How do you grip a surface that mixes greasy side chains with small polar groups and exposed charges? That is the problem posed by a mostly helical site on a STAS domain-containing protein from Paenibacillaceae. Leucine, methionine and valine share it with serines, a glycine, an aspartate and arginines, so a binder must cover nonpolar surface while compensating any polar group it takes away from water.

The target sequence, which may be one domain of the protein: MCFEIQESDHQIILILTGFISVNEATSIRQKLFPLLQQRFHSITFQLGNVTEMDSSGLGLMLAVQKIAADYNASITYTNVSEPLKARLHMAGISL

The starting binder, a nanobody: EVQLVESGGGLVQAGGSLRLSCAASGFTFSESVSDWYRQAPGKQRVVVASIYGNGSTNYSNSVKGRFTISRDNAKNTVYLQMNSLKPEDTAVYYCAALVLGDGQSFAYLYWGQGTQVTVSS

Co-folded model of the target and the binder:
């Protein structure tokens, strides 16, 4: 499994591992987005084990960023490698 | 309506070149991320090249130095120049675009129909 979702007290932790591509991003959306519809205070992306991400993974992160902003929830990214940080910056994802 | 239409596929000898085109419509092209994916028989679809709105590019290790992605914003078209083709490059090639939307569809990846590239030895 390329991802794990931990939920407690309206706080969500999404742990991603490996190459996040089309199938992975689709599965994450299916499991994560219903939780985001139930009012949450924060979401944390733990990216330390992510090796690569394509546009489907970037789109997932952009979508969550917008949802968090719409709900005034905080969003945090941890353990982001410098190459991944640069990739996210090119895609317009604020860290 | 988002539309992506690929062209330029075909049969080519190993060592040869092909140029793929993808005509885009129905979204703000200059803000999108454009990709080329490929799917070989019996394999999963994988990204080979990406170009971002600011012109930055990214390539898979298997195509670096041989393939070049480019875009022409005036024509709403993205290209994949494929040089030094190998039989291993045989696949259906798909154009994809990361398009900003609304609601649950925000930042979805849209796909063209695909174009076949066959590289004979």
């Amino acid at each position: 499994m390329c991802f794990e979702i931990q939920e407690s007290d309206h706080q969500i932790i999404l742990i991603l591992t490996g190459f996040i591509s089309v199938n992975e991003a689709t599965s994450i959306r299916q499991k994560l987005f219903p939780l985001l519809q139930q009012r949450f205070h924060s979401i944390t992306f733990q990216l330390g084990n992510v090796t690569e991400m394509d546009s489907s993974g970037l789109g997932l992160m952009l979508a969550v960023q917008k949802i968090a902003a719409d709900y005034n929830a905080s969003i945090t990214y941890t353990n982001v490698s410098e190459p991944l940080k640069a990739r996210l910056h090119m895609a317009g994802i604020s860290l | 309506e988002v539309q992506l239409v690929e062209s330029g596929g075909g049969l080519v000898q190993a060592g040869g070149s092909l140029r793929l085109s993808c005509a885009a419509s129905g979204f703000t092209f200059s803000e999108s991320v454009s990709d080329w994916y490929r799917q070989a028989p019996g394999k999963q679809r994988v990204v080979v090249a990406s170009i971002y709105g600011n012109g930055s590019t990214n390539y898979s290790n298997s195509v670096k130095g041989r393939f070049t992605i480019s875009r022409d914003n005036a024509k709403n078209t993205v290209y994949l120049q494929m040089n030094s083709l190998k039989p291993e490059d045989t696949a259906v090639y798909y154009c994809a675009a990361l398009v900003l939307g609304d609601g649950q569809s925000f930042a979805y990846l849209y796909w063209g129909q695909g174009t076949q590239v066959t590289v004979s030895s």

All structures and binding outcomes here come from computation, and none has been measured. Residues are numbered sequentially along each chain, without an antibody numbering scheme. Each variant makes one or two swaps in the best design so far, always within the nanobody's binding loops, CDR1 to CDR3.

## Asn58 to Glu

Asn58, in the binder's CDR2, hydrogen-bonds to the target's Arg87. If it is swapped for Glu, the binder is predicted to bind about equally well. The glutamate forms a salt bridge with Arg87 and rests against target Met90, but the cost of stripping water from these charges may cancel the gain. The starting design stays.

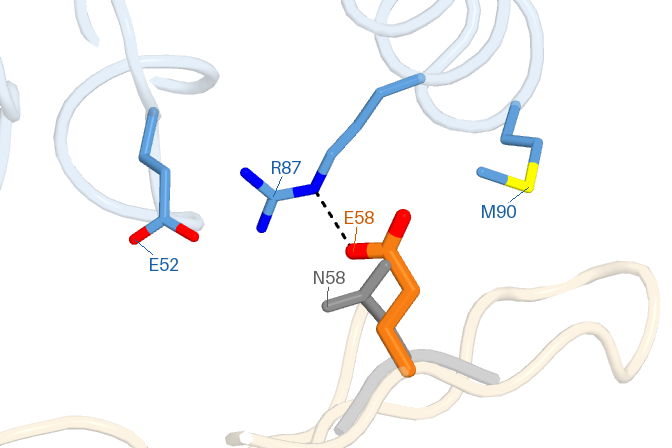
Asn58 to Glu, with the old side chain in gray, the new one in orange, and target Glu52, Arg87 and Met90 in blue. Each close-up shows one of several predicted models, with close polar atoms joined by dashes; a bond that most other predictions lack is treated as absent in the text.

## Tyr108 to Glu

In CDR3, Tyr108 lies against the target's Arg29. Compared with the best design so far, the Glu variant wins on predicted affinity. Glu108 keeps that packing and adds a salt bridge, so negative charge beside the arginine is the likely benefit. Elsewhere, binder Leu109 gains contact with target Ser55, while binder Phe106 leaves target Ala63 and Lys66. The swap is carried forward.

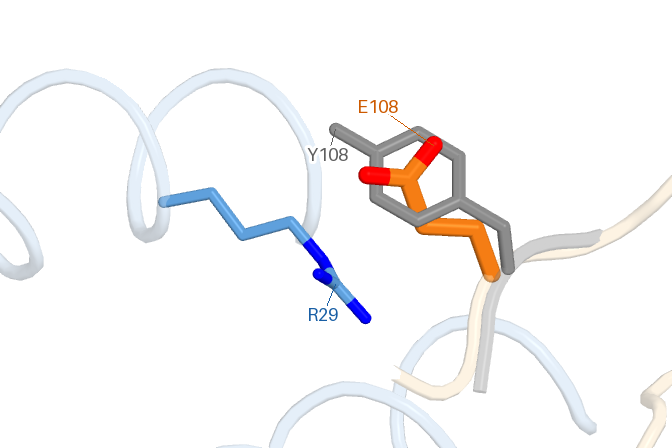
Tyr108 to Glu, beside target Arg29.

## Asp35 to Pro and Ser56 to Ile

The binder's Asp35, in CDR1, hydrogen-bonds to target Ser55, and its Ser56, in CDR2, touches target Met90. Swapping them for Pro and Ile registers as a large regression in predicted binding. No reliable bound arrangement emerges. Proline cannot make the side-chain hydrogen bond and may distort the backbone, though either swap could be responsible. Both are dropped.

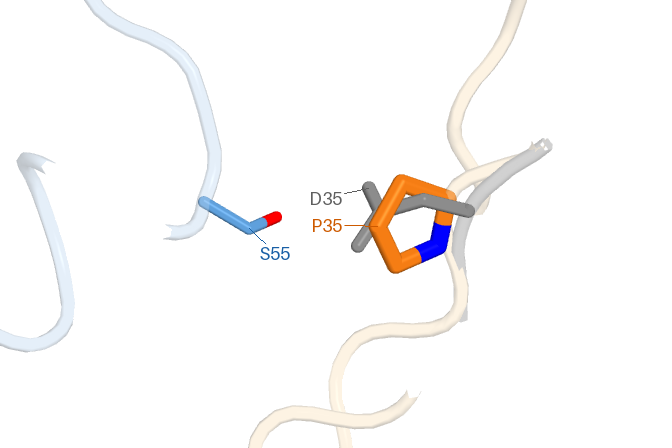
Asp35 to Pro near target Ser55, with the variant overlaid on the earlier design's pose.

## Gly103 to Asp

Gly103 in CDR3 only grazes the target's Lys66. On this prediction, Asp here would make binding no different to speak of. The aspartate finds no lasting partner on the target and probably stays in water, so Gly is retained.

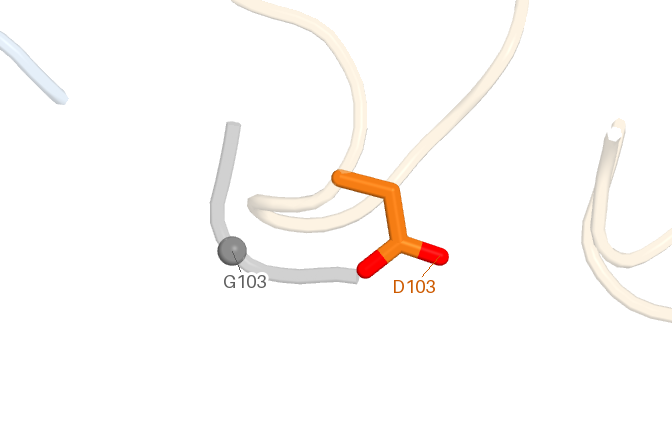
Gly103 to Asp, with the old binder overlaid on the new pose and no target residue near enough to draw.

## Leu98 to Ile

Leu98 in CDR3 sits against the target's helical residues Ser55, Leu58 and Gly59. If it becomes Ile, the binder is expected to bind far worse, and it can no longer be placed on the target with confidence. Isoleucine is just as greasy but branches closer to the backbone, which suggests that shape matters here. Leu stays.

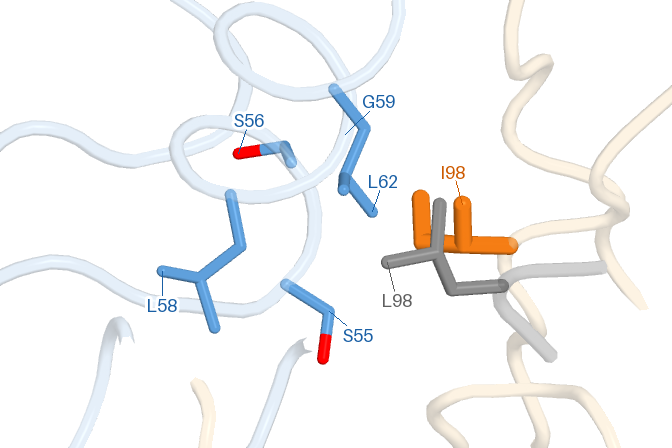
Leu98 to Ile, with target Ser55, Ser56, Leu58, Gly59 and Leu62.

## Asn58 to Gln and Leu98 to Val

This variant lengthens binder Asn58, which touches and hydrogen-bonds to target Arg87, and shortens binder Leu98, which covers target Ser55, Leu58 and Gly59. Against the best design so far, it loses heavily on predicted affinity and gives no dependable complex. Valine branches early, like isoleucine, making it the likelier cause, but the swaps are not separated. Neither is kept.

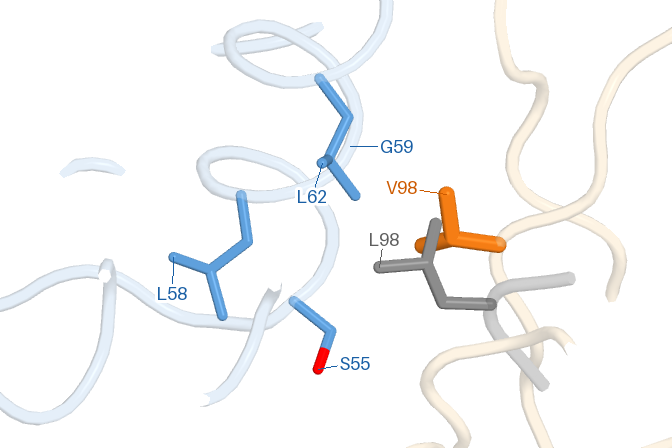
Leu98 to Val, with target Ser55, Leu58, Gly59 and Leu62.

## Leu98 to Gln

Swapping binder Leu98 for Gln offers a polar amide to the same stretch of target helix. The computed result is a steep step down from the best design so far, with no clear binding position. Burying an amide without good hydrogen-bond partners is costly, which may be the trouble. The swap is discarded.

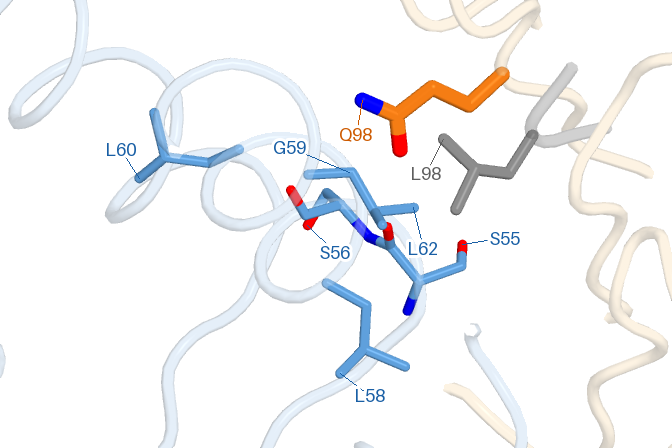
Leu98 to Gln, among target Ser55, Ser56, Leu58, Gly59, Leu60 and Leu62.

## Ser105 to Arg

Ser105 in CDR3 brushes the target's Ala63 and Lys66. As modelled, Arg in its place would leave binding about the same. The long side chain makes no persistent contact with the target, suggesting that this position lies at the edge of the interface. Ser remains.

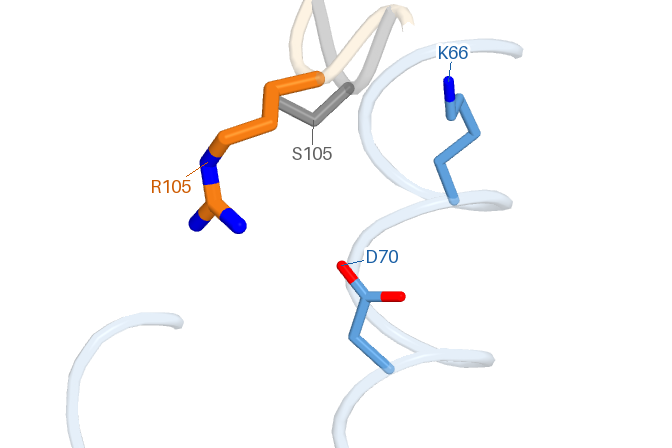
Ser105 to Arg, with target Lys66 and Asp70.

## Asp35 to Glu

Binder Asp35 hydrogen-bonds to target Ser55. If it is lengthened to Glu, keeping the charge, the binder is predicted to bind far worse.

Locally the contacts look richer: Glu35 presses against Ser55 and bonds to both its side chain and backbone. Binder Gly103 gains a backbone hydrogen bond to target Lys66, and binder Phe106 returns to target Ala63 and Lys66. But binder Ala107 loses its backbone hydrogen bond to target Arg29 and its contact with target Gly59, and binder Glu108 stops packing against Arg29. The extra length may push CDR3 out of position. Asp is retained.

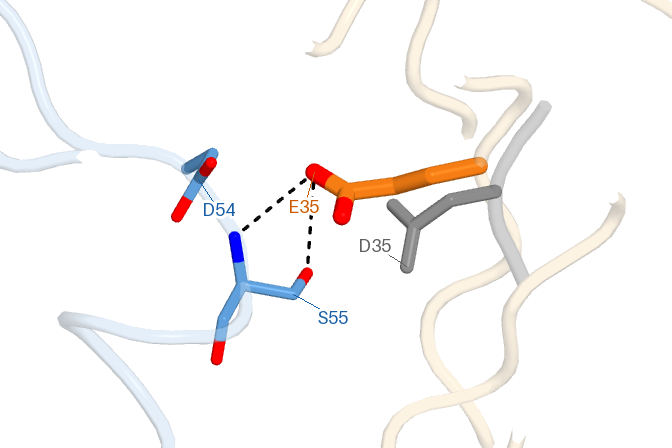
Asp35 to Glu, beside target Asp54 and Ser55.

## Asn58 to Ser and Ala107 to Val

Binder Asn58 bonds to target Arg87, while Ala107 in CDR3 lies against target Gly59 and hydrogen-bonds through its backbone to target Arg29. With Ser and Val in these places, the variant loses on predicted affinity and is set aside. Ser58 hardly reaches Arg87. Val107 keeps the backbone bond but leaves Gly59, and binder Glu108 loses its salt bridge. Valine may be too bulky to sit close to the helix, although the serine could also contribute.

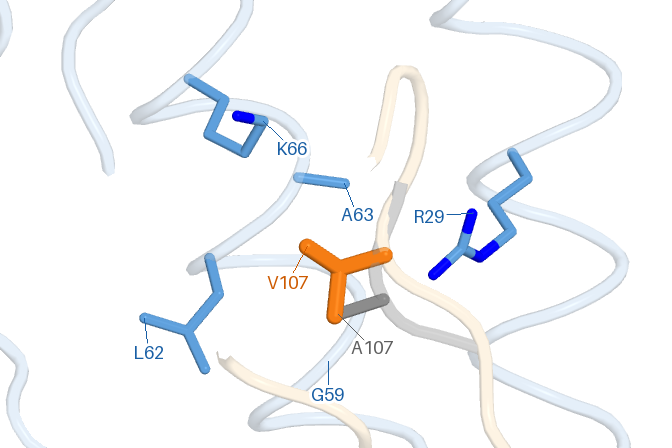
Ala107 to Val, with target Arg29, Gly59, Leu62, Ala63 and Lys66.

## Asp35 to Glu and Tyr52 to Trp

Tyr52 in CDR2 hydrogen-bonds to target Arg87 and lies across it, Met90 and Ala91. Here it becomes Trp, while binder Asp35, the partner of target Ser55, becomes Glu. The pair marks a large regression in computed binding, with no trustworthy pose, and is dropped. Glu35 alone already does serious harm in the predictions, so this says little about tryptophan.

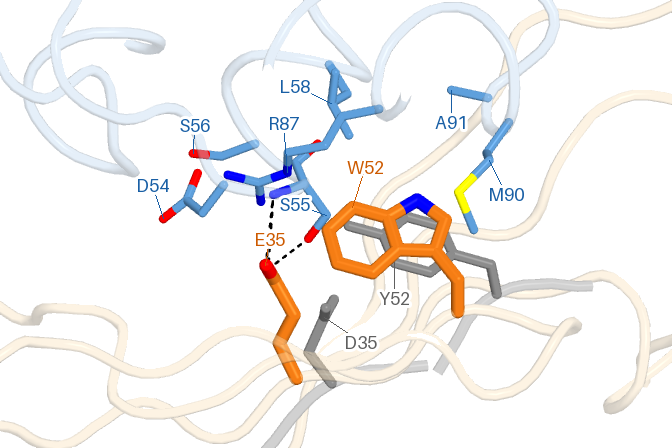
Tyr52 to Trp and Asp35 to Glu, with target residues including Asp54, Ser55, Arg87, Met90 and Ala91.

## Leu109 to Phe

Leu109 in CDR3 rests on the target's Ser55 and Ser56. On this prediction, Phe would make binding much weaker, and the binder's placement becomes uncertain. A larger, rigid ring plausibly lacks room so close to the helix. Leu is kept.

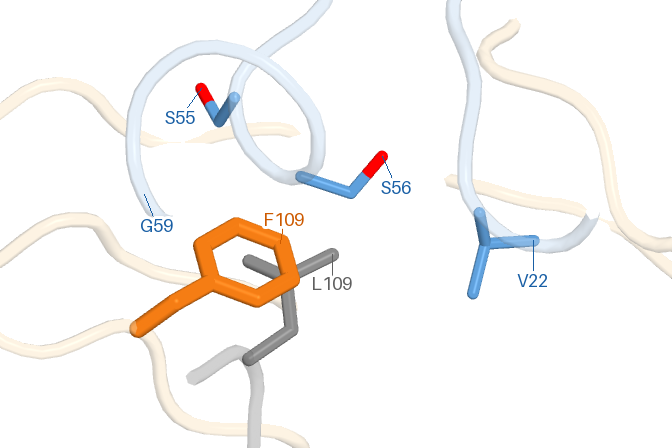
Leu109 to Phe, with target Val22, Ser55, Ser56 and Gly59.

## Phe106 to Asp

In the best design so far, Phe106 of CDR3 leans on the target's Phe33 and Ile67. If it is swapped for Asp, the binder is predicted to bind better. Those nonpolar contacts go, and the backbone of Asp106 hydrogen-bonds to target Arg29. The smaller residue may let the loop settle toward the arginine, perhaps helped by its negative charge, though it forms no salt bridge. Asp106 is carried forward with Glu108.

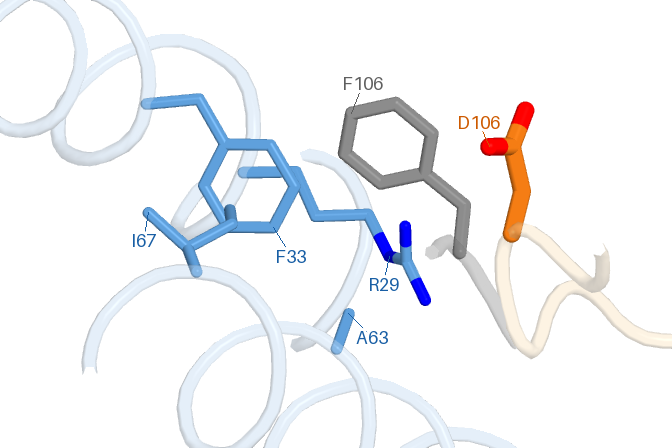
Phe106 to Asp, with target Arg29, Phe33, Ala63 and Ile67.

## Leu98 to His

Binder Leu98 still covers target Ser55, Leu58 and Gly59 in the updated design. Against that design, the His variant loses by a wide margin on predicted affinity. With no convincing complex to inspect, a reasonable guess is that a flat, polar ring cannot reproduce leucine's nonpolar fit. The swap is not kept.

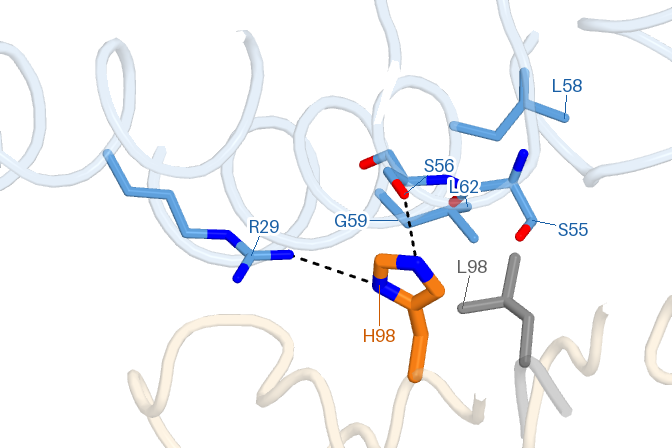
Leu98 to His, with target Arg29, Ser55, Ser56, Leu58, Gly59 and Leu62.

## Leu98 to Asn

Asparagine branches at the same point as binder Leu98, presenting a similar outline to target Ser55, Leu58 and Gly59. The swap comes out as another large predicted regression, again without a settled pose, so Leu stays. Taken with the isoleucine result, this suggests that the position needs both leucine's shape and its greasiness.

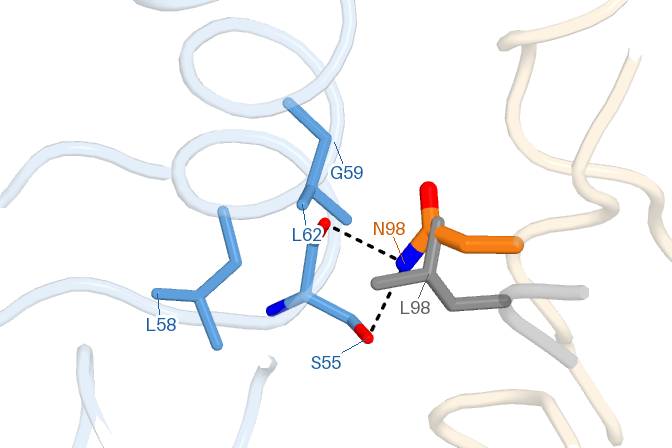
Leu98 to Asn, with target Ser55, Leu58, Gly59 and Leu62.

## Glu108 to Asp

Binder Glu108 lies along target Arg29 and forms a salt bridge with it. As computed, shortening it to Asp would make little or no difference to binding. Asp108 keeps the packing but loses the bridge, so nearby negative charge may matter more than an exact pairing. Glu108 remains.

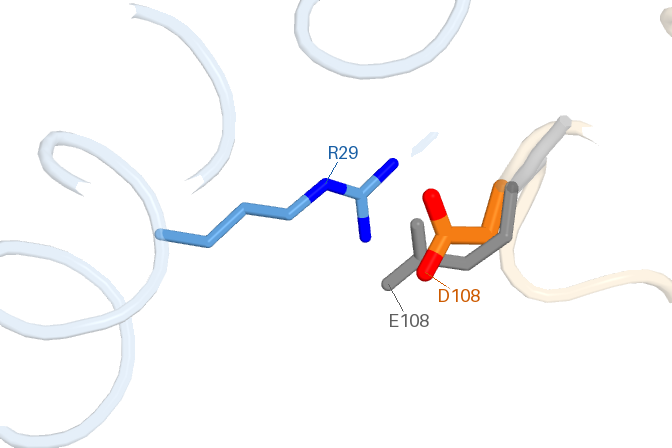
Glu108 to Asp, beside target Arg29.

## Leu100 to Tyr

Leu100 in CDR3 makes only glancing contact with the target's Leu62 and Ala91. If it becomes Tyr, the binder is expected to bind worse. The tyrosine packs against both and hydrogen-bonds to the backbone of Ala91. However, target Arg29 loses its bond to binder Asp106 and its packing with binder Glu108, and binder Ala107 comes off target Gly59. Making room for the ring seems to cost the loop more than it gains, and Leu is retained.

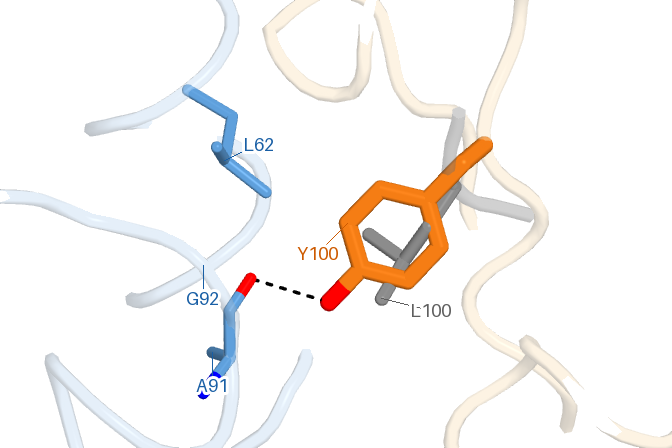
Leu100 to Tyr, with target Leu62, Ala91 and Gly92.

## Val33 to Ile and Asn58 to Thr

Val33 in CDR1 just reaches target Ser55, and Asn58 in CDR2 touches and hydrogen-bonds to target Arg87. Against the best design so far, the variant with Ile and Thr wins on predicted affinity. Ile33 now meets target Ala91, while Thr58 stays against Arg87 without the hydrogen bond. Added nonpolar contact is a plausible reason, but neither swap is tested alone. Both are kept.

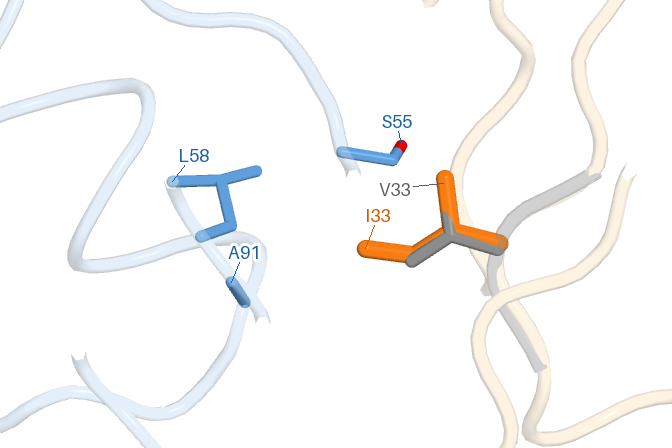
Val33 to Ile, with target Ser55, Leu58 and Ala91.

## What this target wants

The best design overall carries Val33 to Ile, Asn58 to Thr, Phe106 to Asp and Tyr108 to Glu. It is predicted to bind far better than the start, and its interface is modelled with confidence.

Its sequence: EVQLVESGGGLVQAGGSLRLSCAASGFTFSESISDWYRQAPGKQRVVVASIYGNGSTTYSNSVKGRFTISRDNAKNTVYLQMNSLKPEDTAVYYCAALVLGDGQSDAELYWGQGTQVTVSS

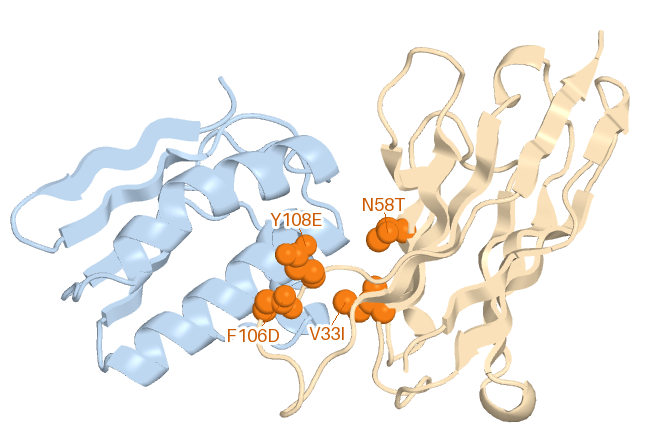
The whole final complex, with the target in pale blue, the binder in pale orange and the side chains that differ from the start as orange spheres.

At the center, the predictions favor a close fit to the target helix from Ser55 to Gly59. On the binder, that means leucine at 98 and 109, a short aspartate at 35 and probably a small residue such as alanine at 107. Around target Arg29, they favor acidic binder residues: Asp at 106 and either Glu or Asp at 108, with backbone hydrogen bonds from 106 and 107.

Toward target Arg87, Met90 and Ala91, the favored design pairs Ile33 with Thr58 and keeps Tyr52. Its framework residues Tyr37, Val47 and Trp111 cover target Val22 and Asp54, although no variant tests them. Adding the charges tried at binder positions 58, 103 and 105 brings no clear predicted gain.

The predictions argue against polar or differently branched replacements for binder Leu98, a longer acid at 35, and the aromatic rings tried at 100 and 109. They also count against swaps that gain local contacts while loosening CDR3 from target Arg29 and Gly59.